Antibody variants against a YdhG-like domain-containing protein

The surface covered by this antibody Fv lay across helices and adjoining loops of the target, a YdhG-like domain-containing protein, and mixed charged, aromatic and aliphatic side chains. All structures and outcomes here came from computation, and none was measured.

Target sequence: MDEQIQGVFDQFPKSVKEHLLQVRTLIFSVAEEHQLGSVEETLKWGQPSYMVKTGSTVRLGFDANDPQTYCVYFHCQTTLVETFRELYGDEMEYQGNRAIVFRIDKPLAEPQLRHCLYLALNYHKLKHLPLLGA

Starting antibody: VH: QVQLVQSGAEVKKPGASVKVSCKAFGYTFTRYFIHWVRQAPGQGLEWVGWIFPKSGITNYAQKFQGRVTMTRDTSISTAYMELSRLRSDDTAVYYCARFLFPTLSLDIWGQGTMVTVSS VL: DIQMTQSPSSVSASVGDRVTIACRASESVVEVLNWYQQRPGKAPQLLIYAASSLQSGVPSRFSGSGSGTDFTLTINSLQPEDFATYYCQQHLFGTSTFGGGTKLEIK

Folding the sequences together gives this model.
């Protein structure tokens, strides 16, 4: 991990950091499992940002005004969060068309998040399909 | 016990329609895609399409677009496939199967429904 | 669309033999490749998923390998119940495609 990005993770509250590092691991795991190529890890607006050639950008963060949650962000003009809401409904929590919201006091919904990450990292190949081809 | 149970064999004339049912037992019907796959006598497996039971959203193989309609009734955990304007080469066993993510595989299959199209 | 080519289309073998069946995809499917067994008159059954992972209840004499475009199913020490037709399958980008099948017959 780049020192600049490590520094951003170190600025998160401890519990938020631990969960977001777990999400980071899933992003790389999904990209490896499906051979999606190199994951570009950068910062966008101060947030860890992840992209592969076939996908839309995934960003990690939290809202300091809601310190009991952390977020996985998706480009708001995609159909990603809309599709996630259709597939999983109230099994997860969402914010508009831009985020999945997780609580620090609950275990990560890993199977559901893996699926959502697969769809995001393949978005440009899937965007014309019903439910992104899920 | 998880299983898919399909409706019985059908004999149809060319130009007719057929509707095959697939009832799910032992799992939450609305959480998994249902795929339909057919097999002509002595031939291999051919994918027809899928339905997501929660929303009713479908995706059909191009070959069947315009002739196939997949529906469901969530109150009785049942999926349906209707194939219209039947031809003799639509004679096949039609299977429903549960699609499992993240394995991207068809883990539970119905017993199959023979549809025979003859004049 | 991804095309799946299986070879051979049929093979004759004896109980105890080792058999290898090949599946080639027209595009990379990487670990998104599954194998099904279909006994005569029965529905297909999932045998292997993600190229090499055995489905629950499948005997260890079955193994899968490969990545990218080239995949194999191997059966070590054939048993009488293994005489069936085997299909590879992928599901990517909202569609599923099956190989043409390989019929394994008793010699």
């Amino acid at each position: 991990m780049d020192e600049q990005i490590q520094g951003v993770f170190d600025q998160f509250p401890k519990s938020v950091k631990e969960h977001l590092l777990q999400v980071r691991t899933l992003i790389f795991s999904v990209a490896e499992e499906h051979q999606l190529g190199s994951v570009e890890e950068t910062l966008k607006w101060g947030q860890p940002s992840y992209m592969v050639k076939t996908g839309s950008t995934v960003r990690l963060g939290f809202d300091a005004n809601d310190p009991q949650t952390y977020c996985v962000y998706f480009h708001c003009q995609t159909t990603l969060v809309e599709t996630f809401r259709e597939l999983y409904g109230d099994e997860m929590e969402y914010q508009g068309n831009r985020a999945i919201v997780f609580r620090i006091d609950k275990p990560l919904a890993e199977p559901q998040l893996r699926h959502c990450l697969y769809l995001a990292l393949n978005y440009h190949k899937l965007k014309h399909l019903p439910l992104l081809g899920a | 016990q998880v299983q898919l149970v399909q409706s019985g064999a059908e004999v149809k004339k060319p130009g007719a329609s057929v509707k095959v049912s697939c009832k799910a037992f032992g799992y939450t019907f609305t959480r998994y895609f249902i795929h339909w796959v057919r097999q002509a006598p002595g031939q291999g497996l051919e994918w027809v399409g899928w339905i997501f039971p929660k929303s009713g959203i479908t995706n059909y193989a191009q070959k069947f677009q315009g002739r196939v309609t997949m529906t469901r009734d969530t109150s009785i955990s049942t999926a349906y496939m209707e194939l219209s304007r039947l031809r003799s080469d639509d004679t096949a066993v039609y299977y429903c199967a549960r699609f499992l993510f993240p394995t991207l595989s068809l883990d539970i299959w119905g017993q199959g429904t023979m549809v025979t199209v003859s004049s | 669309d991804i095309q799946m080519t299986q070879s051979p289309s049929s093979v004759s073998a004896s109980v105890g033999d080792r058999v290898t069946i090949a599946c080639r995809a027209s595009e990379s499917v990487v670990e998104v490749l599954n194998w099904y067994q279909q006994r005569p008159g029965k529905a297909p059954q999932l045998l292997i998923y993600a190229a090499s992972s055995l489905q629950s209840g499948v005997p260890s004499r079955f193994s899968g390998s490969g990545s990218g475009t080239d995949f194999t199913l191997t059966i070590n020490s054939l048993q009488p119940e293994d005489f069936a037709t085997y299909y590879c399958q992928q599901h990517l980008f909202g569609t599923s495609t099956f190989g043409g099948g390989t019929k394994l017959e008793i010699k």

Residues are numbered sequentially along each chain, and those marked heavy or light belong to the antibody. Each step was made on, and compared with, the best design so far, called the incumbent.

The first step was heavy P102→G, in CDR-H3, and computed binding went down. Neither version could be placed reliably on the target, so no contact explained the drop, though glycine may have loosened a loop that proline held in shape. The starting design remained the incumbent.

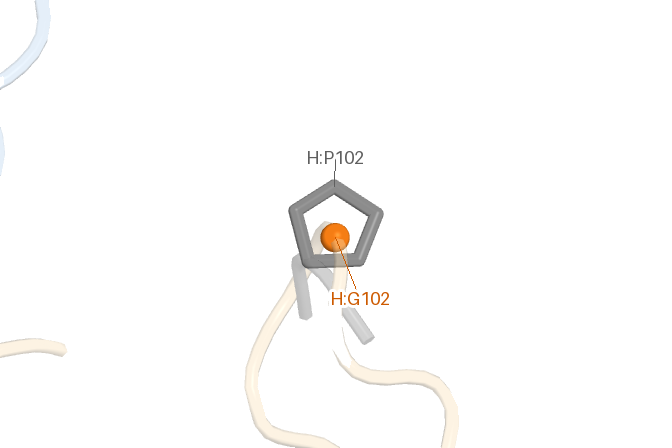
Heavy P102→G, with the old side chain gray and the new orange; target residues, blue in close-ups, are too distant to appear here. Here and below, any dashes link polar atoms that lie close in one sampled model; some don't hold up in repeat predictions, and the text doesn't count them.

With heavy I57→K, in CDR-H2, predicted affinity rose. The antibody now took up a credible position, with the lysine lying against target E86 and L131 and forming a salt bridge to E86. Lysine probably suited this spot because it offers both a hydrocarbon stem for the leucine and a positive tip for the acid. The change was kept.

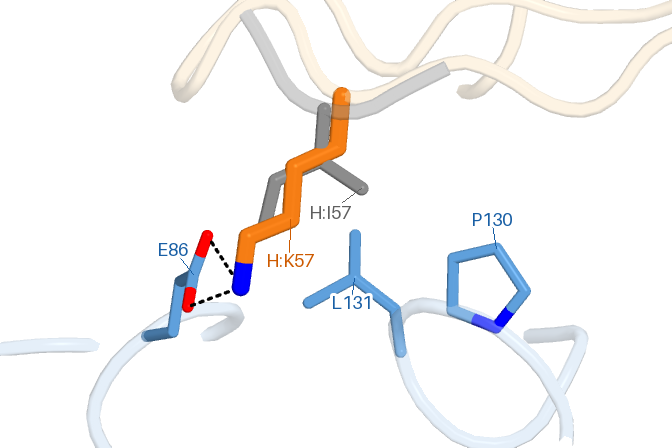
Heavy I57→K with target E86, P130 and L131.

Heavy F99→M, in CDR-H3, gave a design predicted to bind more tightly. The phenylalanine had only grazed target A134, and the methionine made no lasting contact, so the benefit was probably indirect. Heavy F101 gained contact with target L87 and Y88, and heavy K57 with target P130, while heavy S55, heavy N59 and light V30 lost packing against target E86, P130 and Q35, respectively. This became the incumbent.

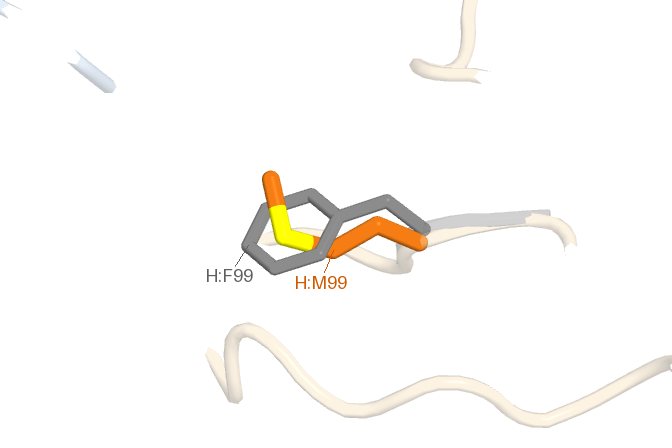
Heavy F99→M, with the old binder laid onto the new pose and no target residue near enough to draw.

Light L92→R and light F93→V were made together in CDR-L3, and predicted affinity fell. The arginine retained the leucine's contact with target Y118 and added a hydrogen bond to target H34. The phenylalanine had rested against target K125 and L126 and made a backbone hydrogen bond to target Y118; valine kept only L126. New contacts from heavy F101 and light H91 to target A134 did not compensate. Losing the ring was a plausible cause, but the changes were not separated. Both were dropped.

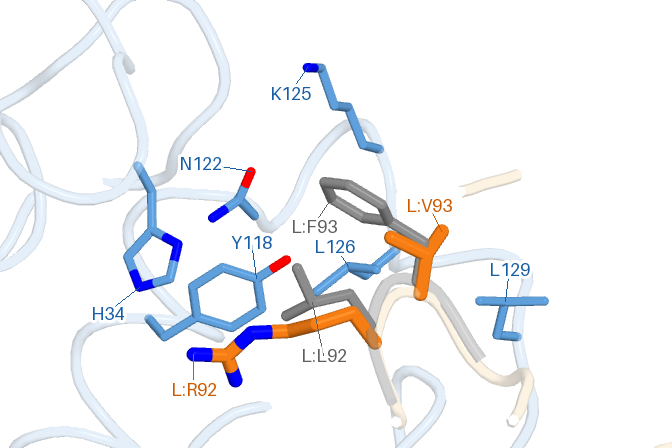
Light L92→R and F93→V with target H34, Y118, N122, K125, L126 and L129.

Pairing heavy L104→I with light F93→I sent computed binding sharply down. At heavy 104, packing against target H115 dwindled to a glancing touch. Light I93, like valine before it, held on to target L126 but lost K125 and the backbone hydrogen bond to Y118, while light H91 again bonded to the backbone of target A134. This suggested that small branched side chains were poor substitutes for the ring, although either change could have contributed. The incumbent stood.

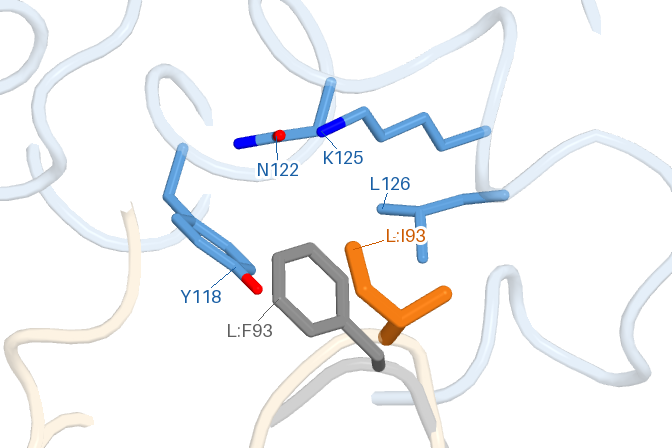
Light F93→I with target Y118, N122, K125 and L126.

The variant with heavy K54→D, in CDR-H2, was expected to be a much weaker binder. The lysine had donated a hydrogen bond to the backbone of target E86; with aspartate, the complex had no dependable arrangement. An aspartate side chain cannot donate that bond, and its charge may have repelled the target glutamate. Lysine stayed.

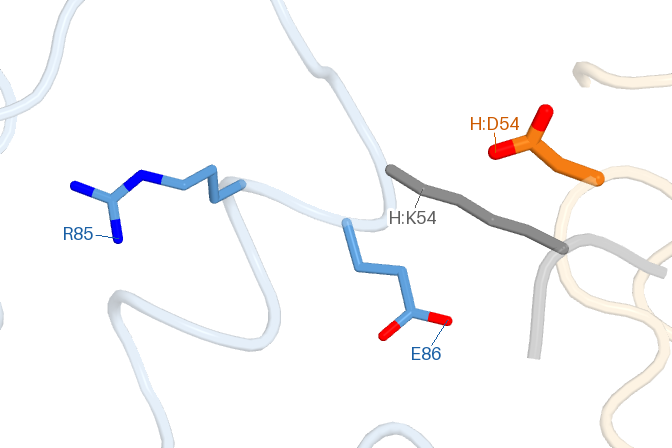
Heavy K54→D with target R85 and E86.

Next came heavy R31→K, in CDR-H1, with heavy F101→I, in CDR-H3, and predicted affinity rose greatly. The arginine's salt bridge to target E91 disappeared, and the lysine found no stable partner. Isoleucine met the same target residues as phenylalanine had: L87, Y88 and H115. Elsewhere, heavy W50 gained contact with target L131, and light F93 with target N122. A smaller hydrophobic side chain may have let the antibody seat better, but neither change could be credited alone. Both were carried forward.

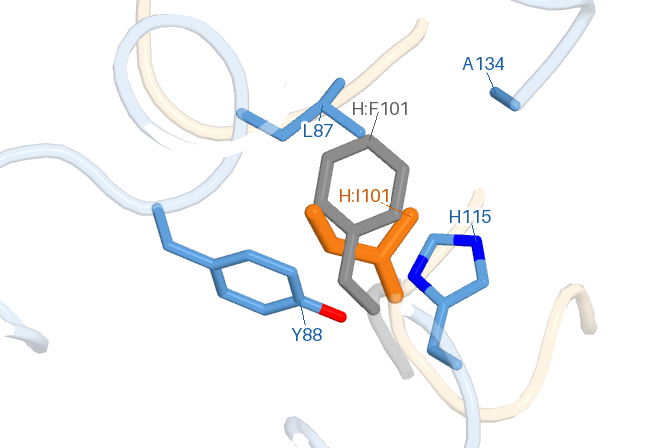
Heavy F101→I with target L87, Y88, H115 and A134.

Light V30→R, in CDR-L1, left computed binding essentially unchanged. Simple packing against target E33 became a salt bridge to it. The cost of taking water from both charges and restraining a long side chain may have cancelled the attraction. The incumbent kept its valine.

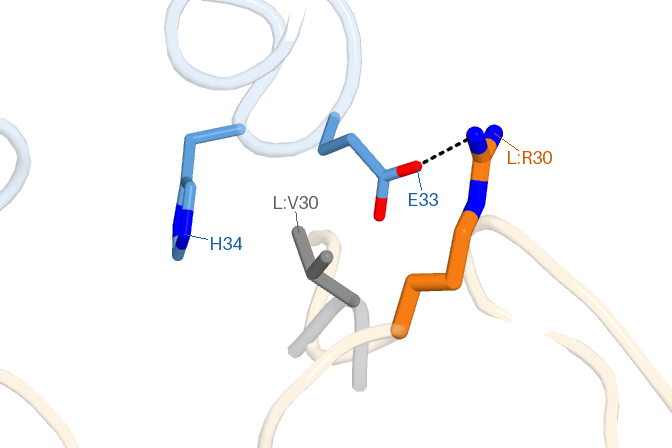
Light V30→R with target E33 and H34.

After heavy P102→F, predicted affinity fell steeply. Proline had nestled against target P111, Q112 and H115, whereas the phenylalanine variant could not be positioned with any certainty. Since glycine had also done poorly, the position seemed to need proline's compact shape, its restraint on the backbone, or both. The change was discarded.

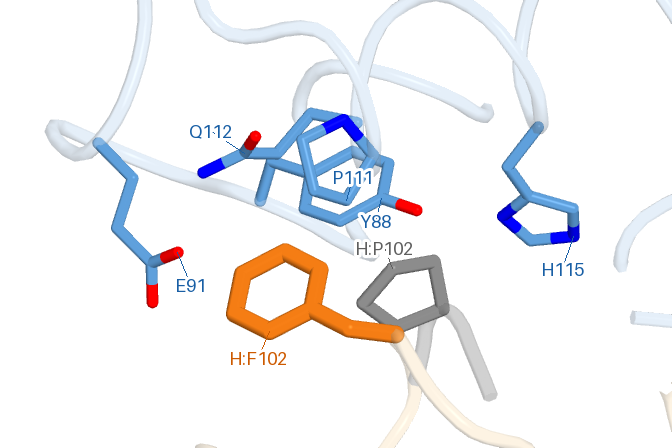
Heavy P102→F with target Y88, E91, P111, Q112 and H115.

Heavy L104→R produced what was expected to be a stronger binder. In the incumbent, leucine only brushed target H115 and A134, while arginine lay more fully against H115. Heavy K31 also formed a salt bridge with target E91. The longer reach of arginine, or a small shift across the interface, may have supplied the gain. This variant took over as incumbent.

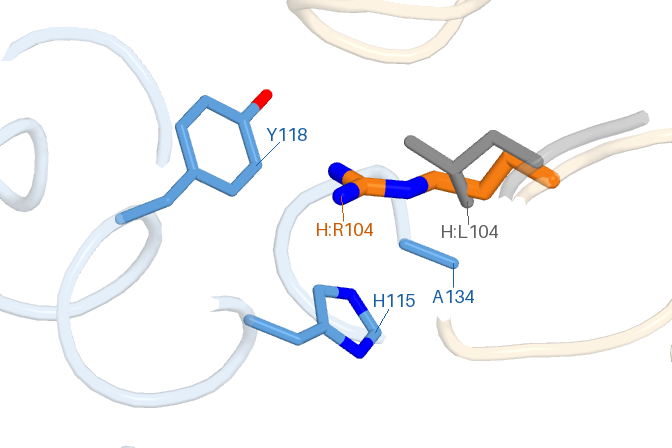
Heavy L104→R with target H115, Y118 and A134.

With heavy I101→E, the antibody was predicted to bind far more weakly. Glutamate still touched target Y88 and formed a hydrogen bond to H115, but gave up the isoleucine's packing against target L87 and H115. Burying a charge in this largely nonpolar patch probably cost more than the bond returned. Isoleucine was retained.

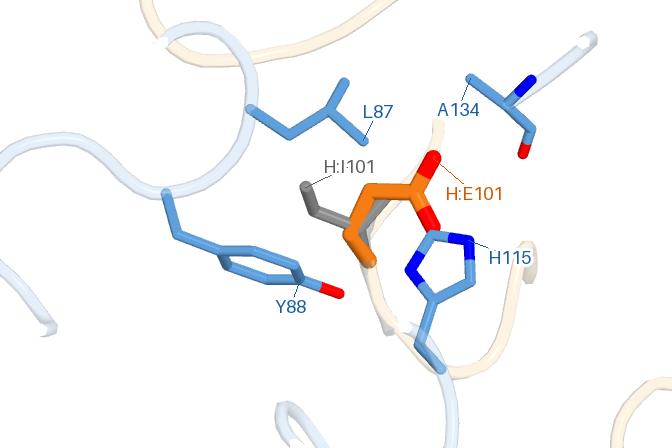
Heavy I101→E with target L87, Y88, H115 and A134.

Heavy R104→I brought computed binding down. Both side chains sat against target H115, and the variant even added packing from heavy F52, K57 and P102 to target L87, E86 and Y88, respectively. The contacts did not explain the loss. Arginine remained in place.

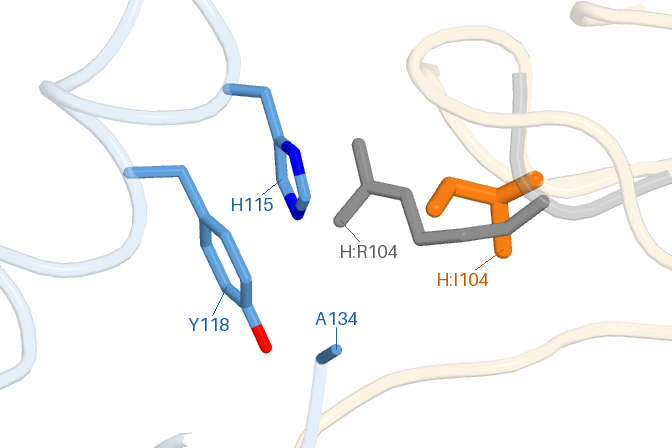
Heavy R104→I with target H115, Y118 and A134.

Light G94→Q, in CDR-L3, led to a large fall in predicted affinity. Glycine had skimmed target L129 and G133, and glutamine pressed against L129. Heavy R104 gained hydrogen bonds to target H115 and the A134 backbone, and light E31 a salt bridge to target R114. However, heavy K31 lost its bridge to target E91, and heavy W50 and K57 lost contact with target G133 and P130, respectively. The added bulk may have nudged the antibody out of position. The incumbent was unchanged.

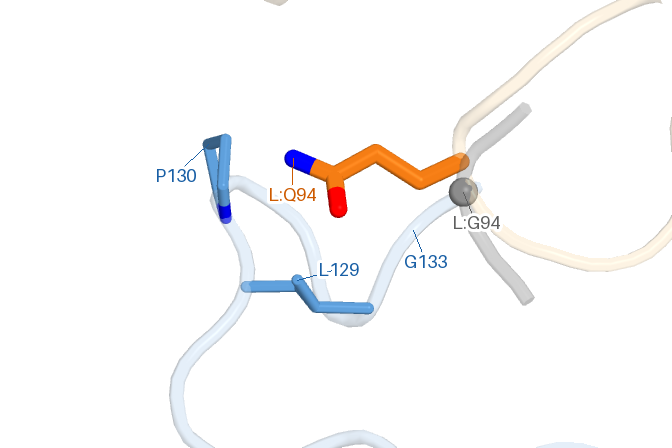
Light G94→Q with target L129, P130 and G133.

For light H91→F, computed binding held about level. A hydrogen bond to the backbone of target G133 gave way to packing against target A134, while heavy F52 gained contact with target L87 and light F93 with target K125. The exchange appeared to balance out, and it was not adopted.

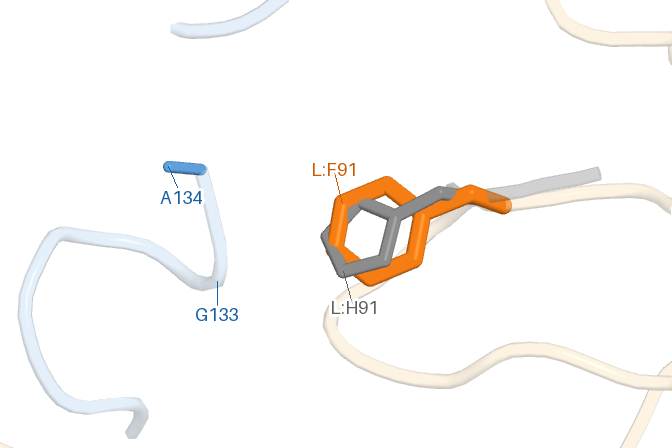
Light H91→F with target G133 and A134.

The best design overall carried heavy R31→K, I57→K, F99→M, F101→I and L104→R, with the light chain unaltered. It had a confidently modelled interface and was predicted to bind far more tightly than the start.

Final antibody: VH: QVQLVQSGAEVKKPGASVKVSCKAFGYTFTKYFIHWVRQAPGQGLEWVGWIFPKSGKTNYAQKFQGRVTMTRDTSISTAYMELSRLRSDDTAVYYCARMLIPTRSLDIWGQGTMVTVSS VL: DIQMTQSPSSVSASVGDRVTIACRASESVVEVLNWYQQRPGKAPQLLIYAASSLQSGVPSRFSGSGSGTDFTLTINSLQPEDFATYYCQQHLFGTSTFGGGTKLEIK

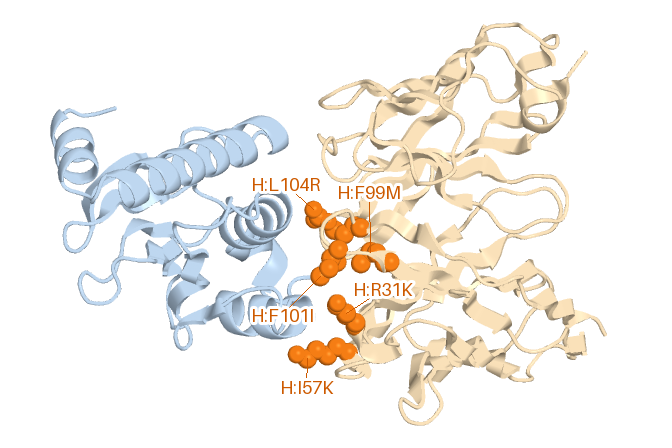
The whole final complex, with the target pale blue, the antibody pale orange and side chains that differ from the start as orange spheres.

Against this target, the predictions favored lysines at heavy 54 and 57 to engage the backbone and charge of target E86, supported by a hydrogen bond from heavy S55. Aromatic heavy F33, W50 and F52, which were never varied, gathered around target L131. In CDR-H3, the preferred residues were a hydrophobic isoleucine at heavy 101 against target L87, Y88 and H115, proline at heavy 102, arginine at heavy 104 beside target H115, and methionine over phenylalanine at heavy 99. Glycine was favored at light 94 and, on the evidence of paired changes only, an aromatic ring at light 93 near target N122 and L126. Light 30 and 91 each tolerated the replacement tried.

The predictions argued against acids at heavy 54 or 101, glycine or a bulky ring at heavy 102, and a long side chain at light 94. An extra hydrogen bond or salt bridge was no guarantee of higher computed affinity, especially when existing packing was lost along the way.